# Minibinder interface with a bacterial MerR-type HTH domain

The target is a bacterial protein with a MerR-type helix-turn-helix (HTH) domain, a fold commonly found in transcriptional regulators. The sequence used here may be just one domain of it. The site is mostly helical, with tyrosines and aliphatic side chains bordered by arginines and short loops.

Target sequence: MLIGQLAERTGVSERQLRYYEQAGLLSSRRRDNGYRDYDDSAERTVRQIRALLAAGLPVRLIRQVLPCALGDGSLRPCPGVLEALRGQLDRLDRRAAELADARQILRHTIAVAENASVRP

Starting binder, 91 residues: MSEREKLEIFREALLELREKIRRAKDKEERDRLFDEAFREMIERGLPEEYFMILIQGIDEKEKNAGDEEEKRRAIDEAFDAILERIERRLQ

In silico complex, binder last:
């Protein structure tokens, strides 16, 4: 498929698809007319790139994970990928804990303020 | 170079790019500036993921913009968002 069709199917702009390619995350072949041609797996690859970016992975780690990803969502063994993924998960877990703490502080502060409003 | 040092350098590069974008005469010049900045970031080994997030944010906001002023506001908002995200990471 051409870049415009891939962009439409994925909701990712053609500019962003070019950037994915420049960063080594996405590949294409040239047609006889010189246009980029993407195979049937490209749509899945773009979706994987978007998901990994949303999870906060750096491009270097995404580049390592993509070749290890199978079409069914499983991974084949890749050196260092598991350790890197665990590190990213640990970071996300710490962020989640901080957010949970902040939510509790806010809930308590609101409760105190509501009691103060009832009895000025 | 550490991840933190790369992020600090990237933040400064984004601030410079933002000013160039604000001075750009039209969309064609803005697009050229973004493409040039991305190429430079790859060459310098800077964290491309933040630039890709910035561009995704601009693309999403521009879809809803009605005129050039709204597009420029959307671009500024996207820069604000990514710079705030970087600052959280540096803390």
């Amino acid at each position: 498929m051409l870049i415009g069709q891939l962009a439409e199917r994925t909701g990712v702009s053609e500019r962003q698809l070019r950037y994915y390619e420049q960063a080594g995350l996405l590949s294409s072949r040239r047609r006889d007319n010189g246009y980029r041609d993407y195979d049937d797996s490209a749509e899945r690859t773009v979706r994987q790139i978007r998901a990994l970016l949303a999870a906060g992975l750096p491009v270097r780690l995404i580049r390592q994970v993509l070749p290890c990803a199978l079409g069914d969502g499983s991974l084949r063994p890749c050196p260092g990928v598991l350790e890197a993924l665990r590190g990213q998960l640990d970071r996300l877990d710490r962020r989640a804990a901080e957010l949970a703490d902040a939510r509790q502080i806010l809930r308590h502060t609101i409760a105190v303020a509501e009691n103060a409003s009832v009895r000025p | 170079m550490s991840e933190r040092e790369k992020l600090e350098i990237f933040r400064e590069a984004l601030l410079e790019l933002r000013e160039k974008i604000r001075r750009a005469k039209d969309k064609e010049e803005r697009d050229r500036l973004f493409d040039e900045a991305f190429r430079e970031m790859i060459e310098r080994g800077l964290p491309e993921e933040y630039f890709m997030i910035l561009i995704q944010g601009i693309d999403e906001k521009e879809k809803n913009a009605g005129d050039e002023e709204e597009k420029r506001r959307a671009i500024d908002e996207a820069f604000d968002a990514i710079l705030e995200r970087i600052e959280r990471r540096l803390q």

The binder initially meets the site mainly through helices 2 and 3. Each candidate applies its substitutions to the best design so far and is compared with that design. All structures and binding outcomes here come from prediction, and none has been measured.

## Helix 3 and its neighbours

The first candidate is I53L, in binder helix 3, where the isoleucine has no lasting contact with the target. The modelled interface improves. The new leucine rests against the target's own L53, probably because branching farther from the backbone lets it reach a hydrophobic surface that isoleucine misses. I53L is carried forward.

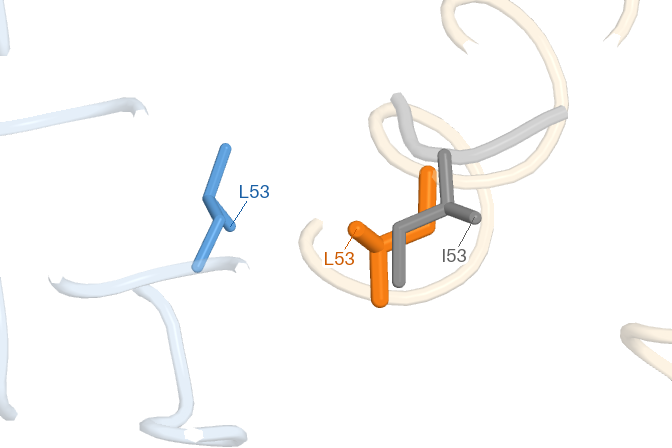
I53L beside target L53, with the old side chain in gray, the new one in orange and target residues in blue. In every panel, a dashed line is a polar contact in that particular model; the discussion ignores those that don't recur across predictions.

E49L + R89K alters helices 3 and 4. Binder E49 lies against target P58 and hydrogen-bonds to the backbone of target V59, while binder R89 sits near the like-charged target R91. The modelled interface is essentially unchanged, and neither substitution is kept. Binder L49 exchanges the glutamate's contacts for packing with target L53, G56 and L57, which may be an even trade. Lysine at 89 leaves a positive charge beside target R91.

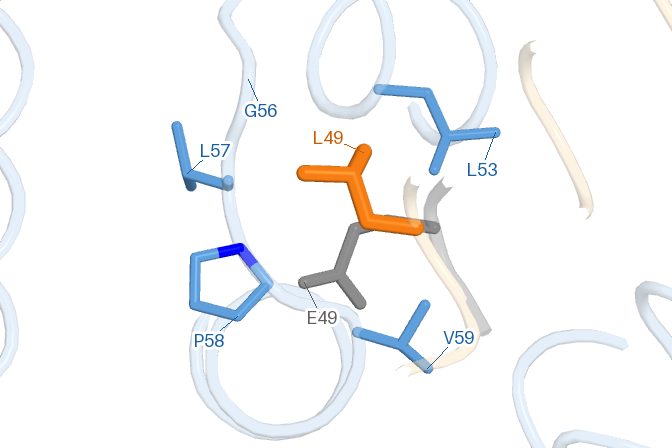
E49L with target L53, G56, L57, P58 and V59.

In I42T + Q56Y, the helix 2 isoleucine being replaced touches target Q22, and the helix 3 glutamine only grazes target Q16 and R50. The modelled interface holds level, so the pair is set aside. Binder Y56 lies along target R50 and hydrogen-bonds to it, but T42 loses touch with the target and a salt bridge from binder E60 to target R50 disappears. Gains and losses may cancel.

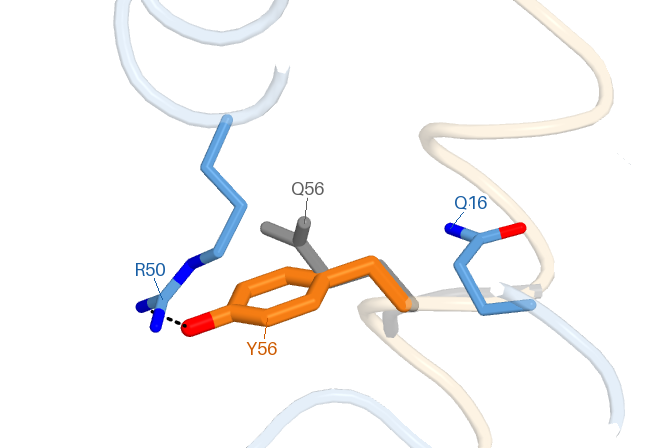
Q56Y with target Q16 and R50.

## Helix 2 against target R15 and Y19

D31E + F38L replaces an aspartate that forms a salt bridge with target R15 and a phenylalanine that leans on target Y19 and Q22. The modelled interface deteriorates sharply, and the candidate is dropped. Binder E31 pairs with target R15 and R18, and L38 retains the ring's partners, so the contacts alone do not explain the decline. Leucine may cover the tyrosine less well than an aromatic ring does, but neither substitution is tested separately.

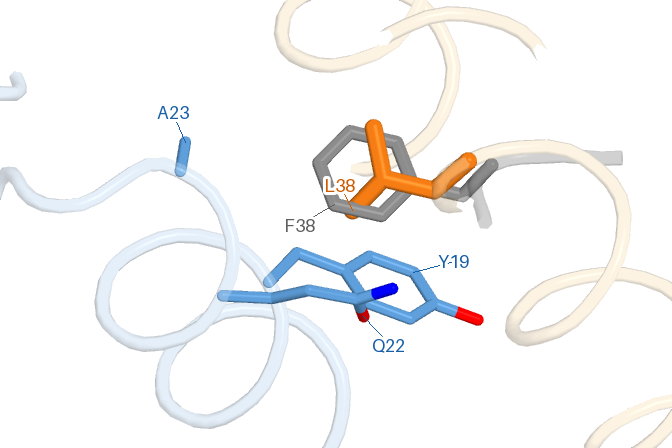
F38L with target Y19, Q22 and A23.

## The target loop and the edge near target R91

E49L is next tried alone, again removing the glutamate that meets target P58 and the V59 backbone. There is no appreciable change in the modelled interface, and E49 stays. The leucine settles against target L53 and G56. Nearby, binder D59 gains a hydrogen bond to target Q16 while binder M52 and I55 lose their contacts with it. Nonpolar packing seems to compensate for the lost polar anchor without surpassing it.

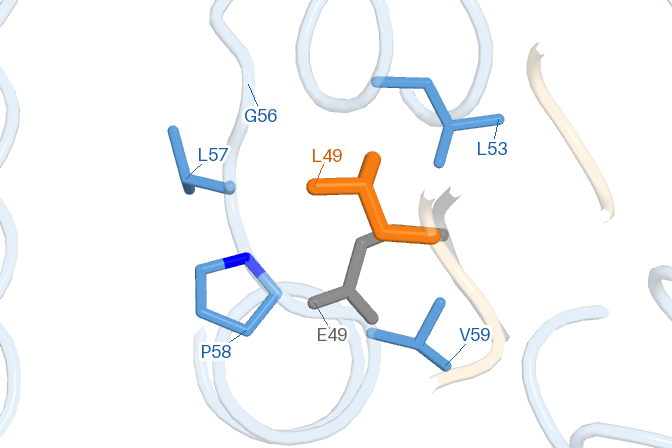
E49L with target L53, G56, L57, P58 and V59.

R89E reverses the helix 4 charge that sits close to target R91. The modelled interface neither improves nor deteriorates, and the substitution is not adopted. The glutamate removes the like-charge pairing but finds no steady partner. This peripheral repulsion probably costs little, since flexible side chains can move apart in solvent.

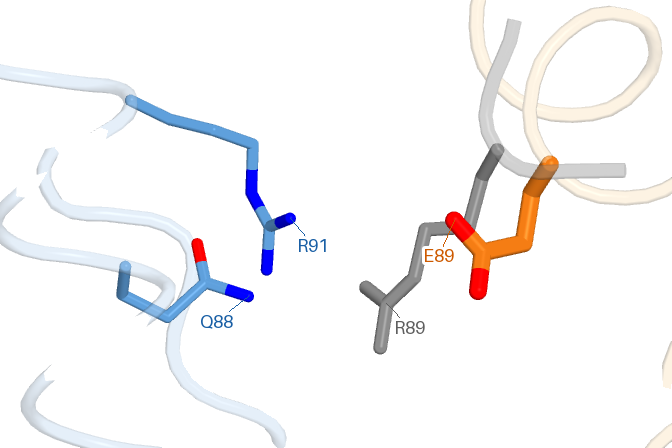
R89E with target Q88 and R91.

## The central patch and its rim

M52L + Q56E changes the middle of helix 3. Binder M52 sits among target Y20, L25, L53 and V59, with a backbone hydrogen bond to target Q16. Binder Q56 brushes target Q16 and R50. With this pair the modelled interface improves, and both substitutions are carried forward.

Binder L52 keeps the hydrogen bond and nestles against target Y19, Y20 and L53. Binder E56 forms a salt bridge with target R50, which binder E60 gives up. A less flexible hydrophobic side chain and a better-placed acid could each help, and their effects cannot be separated.

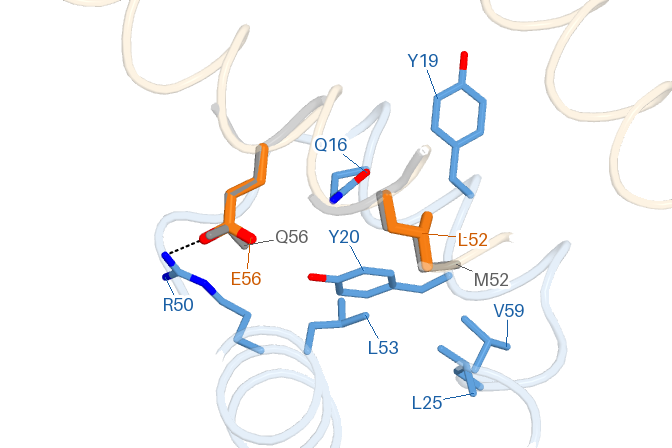
M52L + Q56E with target Q16, Y19, Y20, L25, R50, L53 and V59.

E49D + I55L shortens the glutamate at the target's P58 and V59, and reshapes a helix 3 isoleucine that touches target R15, Q16 and Y19. A large deterioration of the modelled interface follows, and the pair is discarded. Binder D49 keeps target P58 but loses the backbone hydrogen bond, and L55 retains only target Y19. Binder F51 also parts from that tyrosine, and binder D35 from target R18. Reach at 49 and shape at 55 may both matter, though either could be responsible.

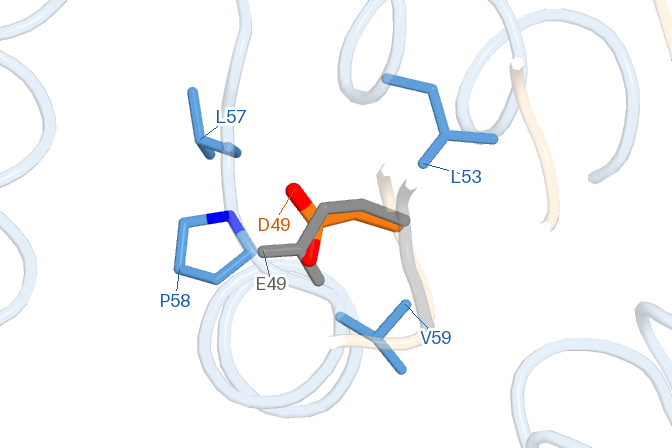
E49D with target L53, L57, P58 and V59.

E3M removes a helix 1 glutamate that forms a salt bridge with target R60 in the best design so far. The modelled interface stays much as it was, and E3 remains. Methionine only skims the arginine, suggesting that this outlying ion pair contributes little.

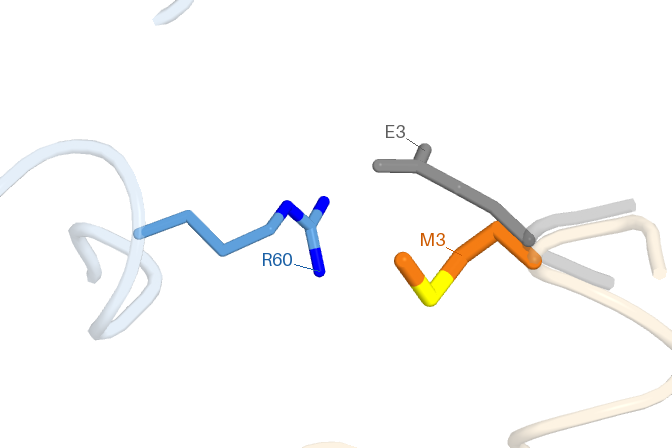
E3M with target R60.

L53P + E56R replaces the binder leucine resting on target L53 and the glutamate paired with target R50. The modelled interface deteriorates severely, and the candidate is rejected. Binder P53 makes no stable contact, and R56 only glances off target Q16 and L53. The binder shifts position, and its D35 loses its hydrogen bonds to target Y19. Proline lacks the amide hydrogen that sustains a helix, and arginine brings positive charge toward target R50, so either could unsettle the fit.

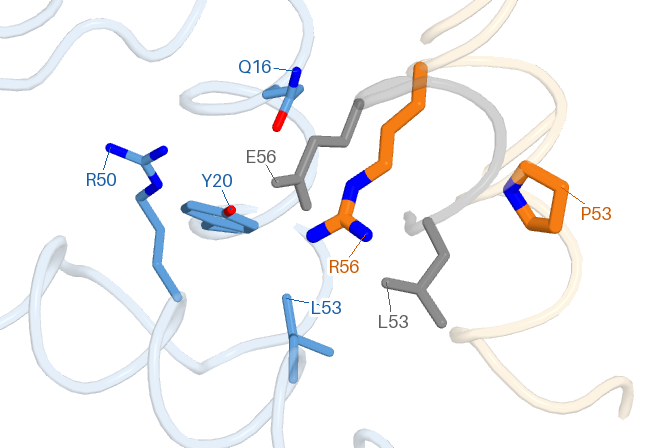
L53P + E56R with target Q16, Y20, R50 and L53.

The candidate F34L + L52V shrinks side chains on helices 2 and 3. Binder F34 lightly touches target R15 and Y19, while binder L52 lies against target Y19, Y20 and L53 and has a backbone hydrogen bond to target Q16. Here the modelled interface deteriorates greatly, and neither substitution is kept. The prediction cannot place the binder reliably, so no new contacts can be assigned. Valine may be too short for a patch that methionine and leucine both reach, or losing the ring at 34 may disturb the binder's own packing.

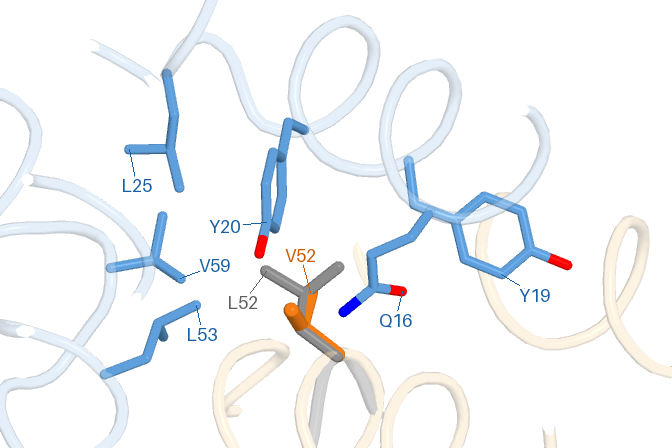
L52V with target Q16, Y19, Y20, L25, L53 and V59.

## Positions with little direct contact

I58T puts a polar side chain into helix 3, in place of an isoleucine that just brushes target R15. The result is a steep deterioration of the modelled interface, so I58 stays. Threonine makes the same faint contact, and the distant salt bridge from binder E3 to target R60 is lost. That loss is an unlikely cause, since E3M tolerates it. Position 58 may instead need a nonpolar side chain to support the binder's fold.

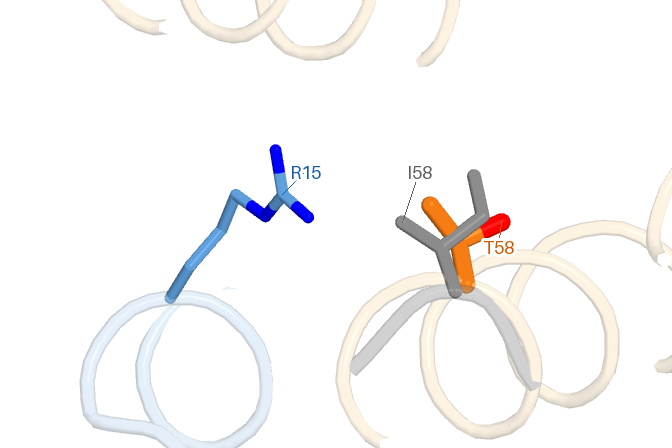
I58T with target R15.

F10A removes a large ring from helix 1, at a position with no consistent target contact. The modelled interface improves, and F10A joins the best design so far. Alanine does not engage the target either, and the salt bridge from binder D35 to target R18 is lost, so the contacts offer no explanation. The smaller side chain may let the binder's helices settle differently.

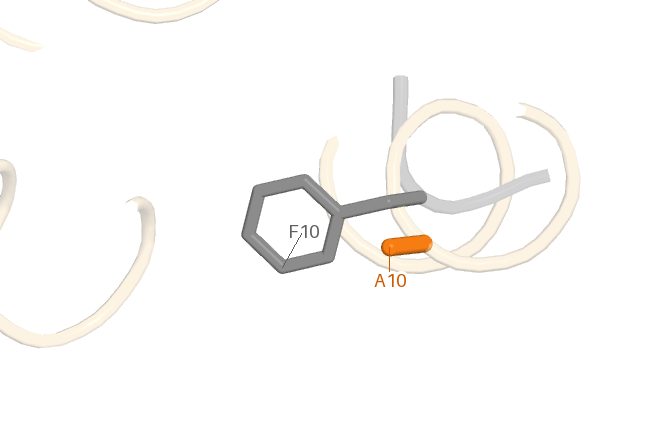
F10A, with no target residue close enough to be drawn.

## Helix 3 opposite target V59

E48L + I58V replaces a binder glutamate that lies against target V59 and pairs with target R63, along with the isoleucine at the fringe of target R15. The modelled interface is about the same, and the pair is not retained. Binder L48 touches target A23 and V59, perhaps offsetting the lost salt bridge, while V58 still grazes target R15. Tolerance of valine, similar in shape to threonine, supports the idea that position 58 needs to be nonpolar.

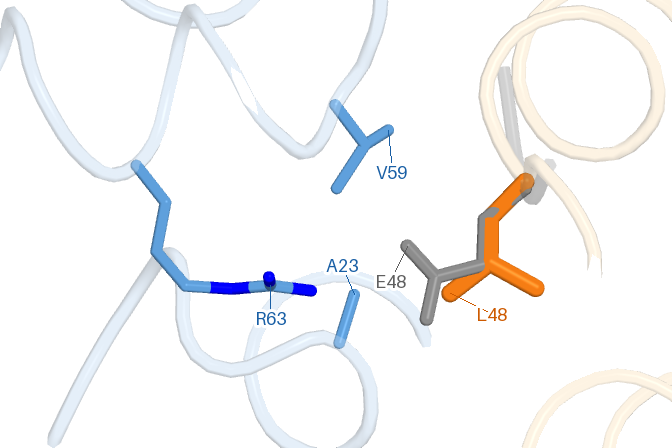
E48L with target A23, V59 and R63.

E49W places a bulky ring where the binder's glutamate meets target P58 and the V59 backbone. The modelled interface deteriorates markedly, and E49 is kept. Tryptophan lies against target G56 and P58 without the hydrogen bond, and binder E3 separates from target R60. Leucine forgoes the same hydrogen bond harmlessly, so the likelier problem is that the ring is too large to tuck in beside target L53.

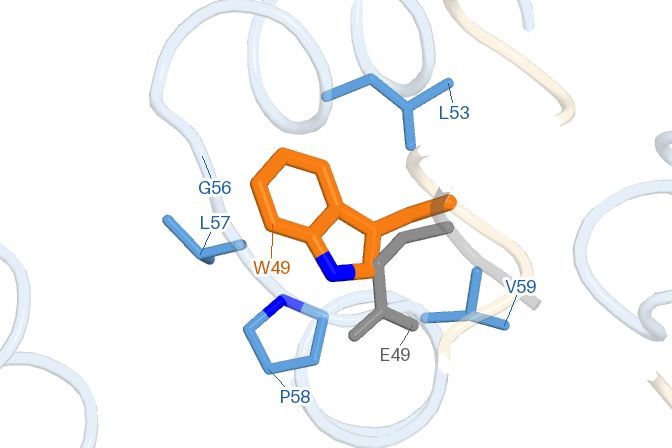
E49W with target L53, G56, L57, P58 and V59.

## The rim at target R15 and R60

E62K reverses the charge of a helix 3 residue in marginal contact with target R15. This leaves the modelled interface roughly unchanged, and it is not carried forward. The lysine has no regular partner on the target and can probably point into solvent.

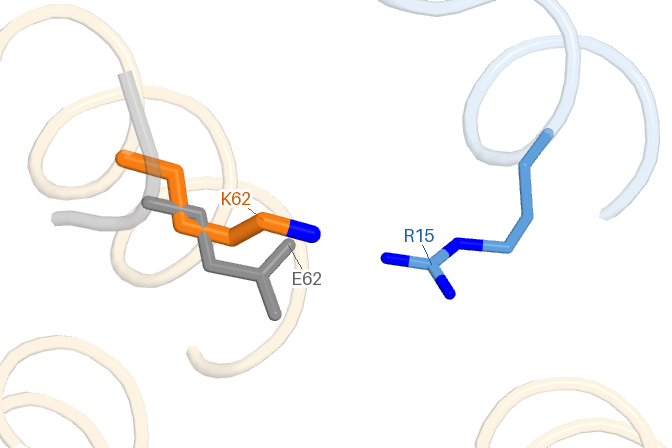
E62K with target R15.

E3V replaces the helix 1 glutamate paired with target R60 by a small nonpolar residue. The modelled interface shows no real change, so E3 stays. Valine has no sustained target contact, while binder R88 comes to rest against target R95. As with methionine, the salt bridge appears dispensable.

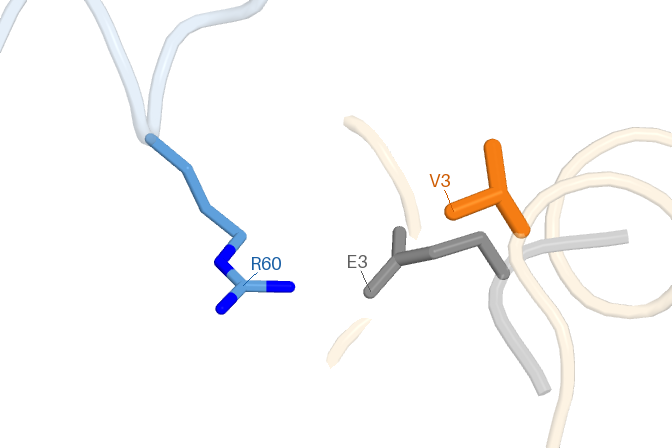
E3V with target R60.

## The resulting interface

The best design overall carries F10A + M52L + L53 in place of I53 + Q56E. Its modelled interface is greatly improved over the starting one and is predicted with confidence.

Final binder: MSEREKLEIAREALLELREKIRRAKDKEERDRLFDEAFREMIERGLPEEYFLLLIEGIDEKEKNAGDEEEKRRAIDEAFDAILERIERRLQ

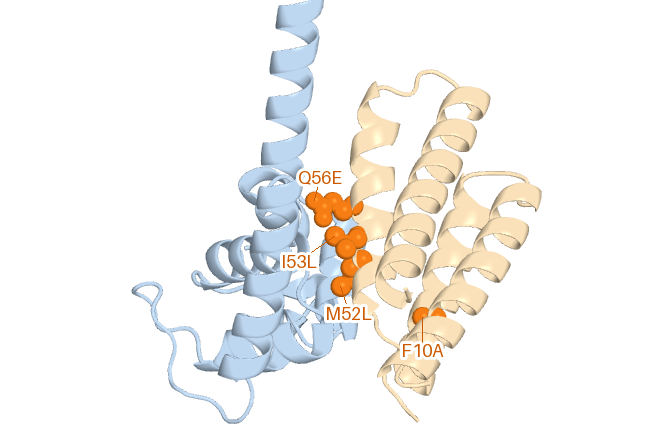
The whole final complex, with the target in pale blue, the binder in pale orange and the side chains that differ from the start as orange spheres.

The predictions favor a hydrophobic centre on binder helix 3. Leucines at 52 and 53 cover target Y19, Y20 and L53, while binder F51 and I55 join F38 from helix 2 around target Y19. Binder D35 hydrogen-bonds to that tyrosine, and binder I42 meets target Q22.

Around this centre, the favored design sets acids against the target's arginines: binder D31 and D59 at R15, E56 at R50 and E48 at R63. Binder position 49 accepts either a glutamate that reaches the target V59 backbone or a leucine that packs nearby. The predictions also favor a nonpolar residue at binder position 58 and alanine over phenylalanine at 10, while charge at 3, 62 and 89 matters little.

The clearest substitutions to avoid are E49W and I58T. D31E + F38L, E49D + I55L, L53P + E56R and F34L + L52V are also strongly disfavored as pairs, which argues for caution in reshaping the central side chains, interrupting helix 3 or placing positive charge opposite target R50.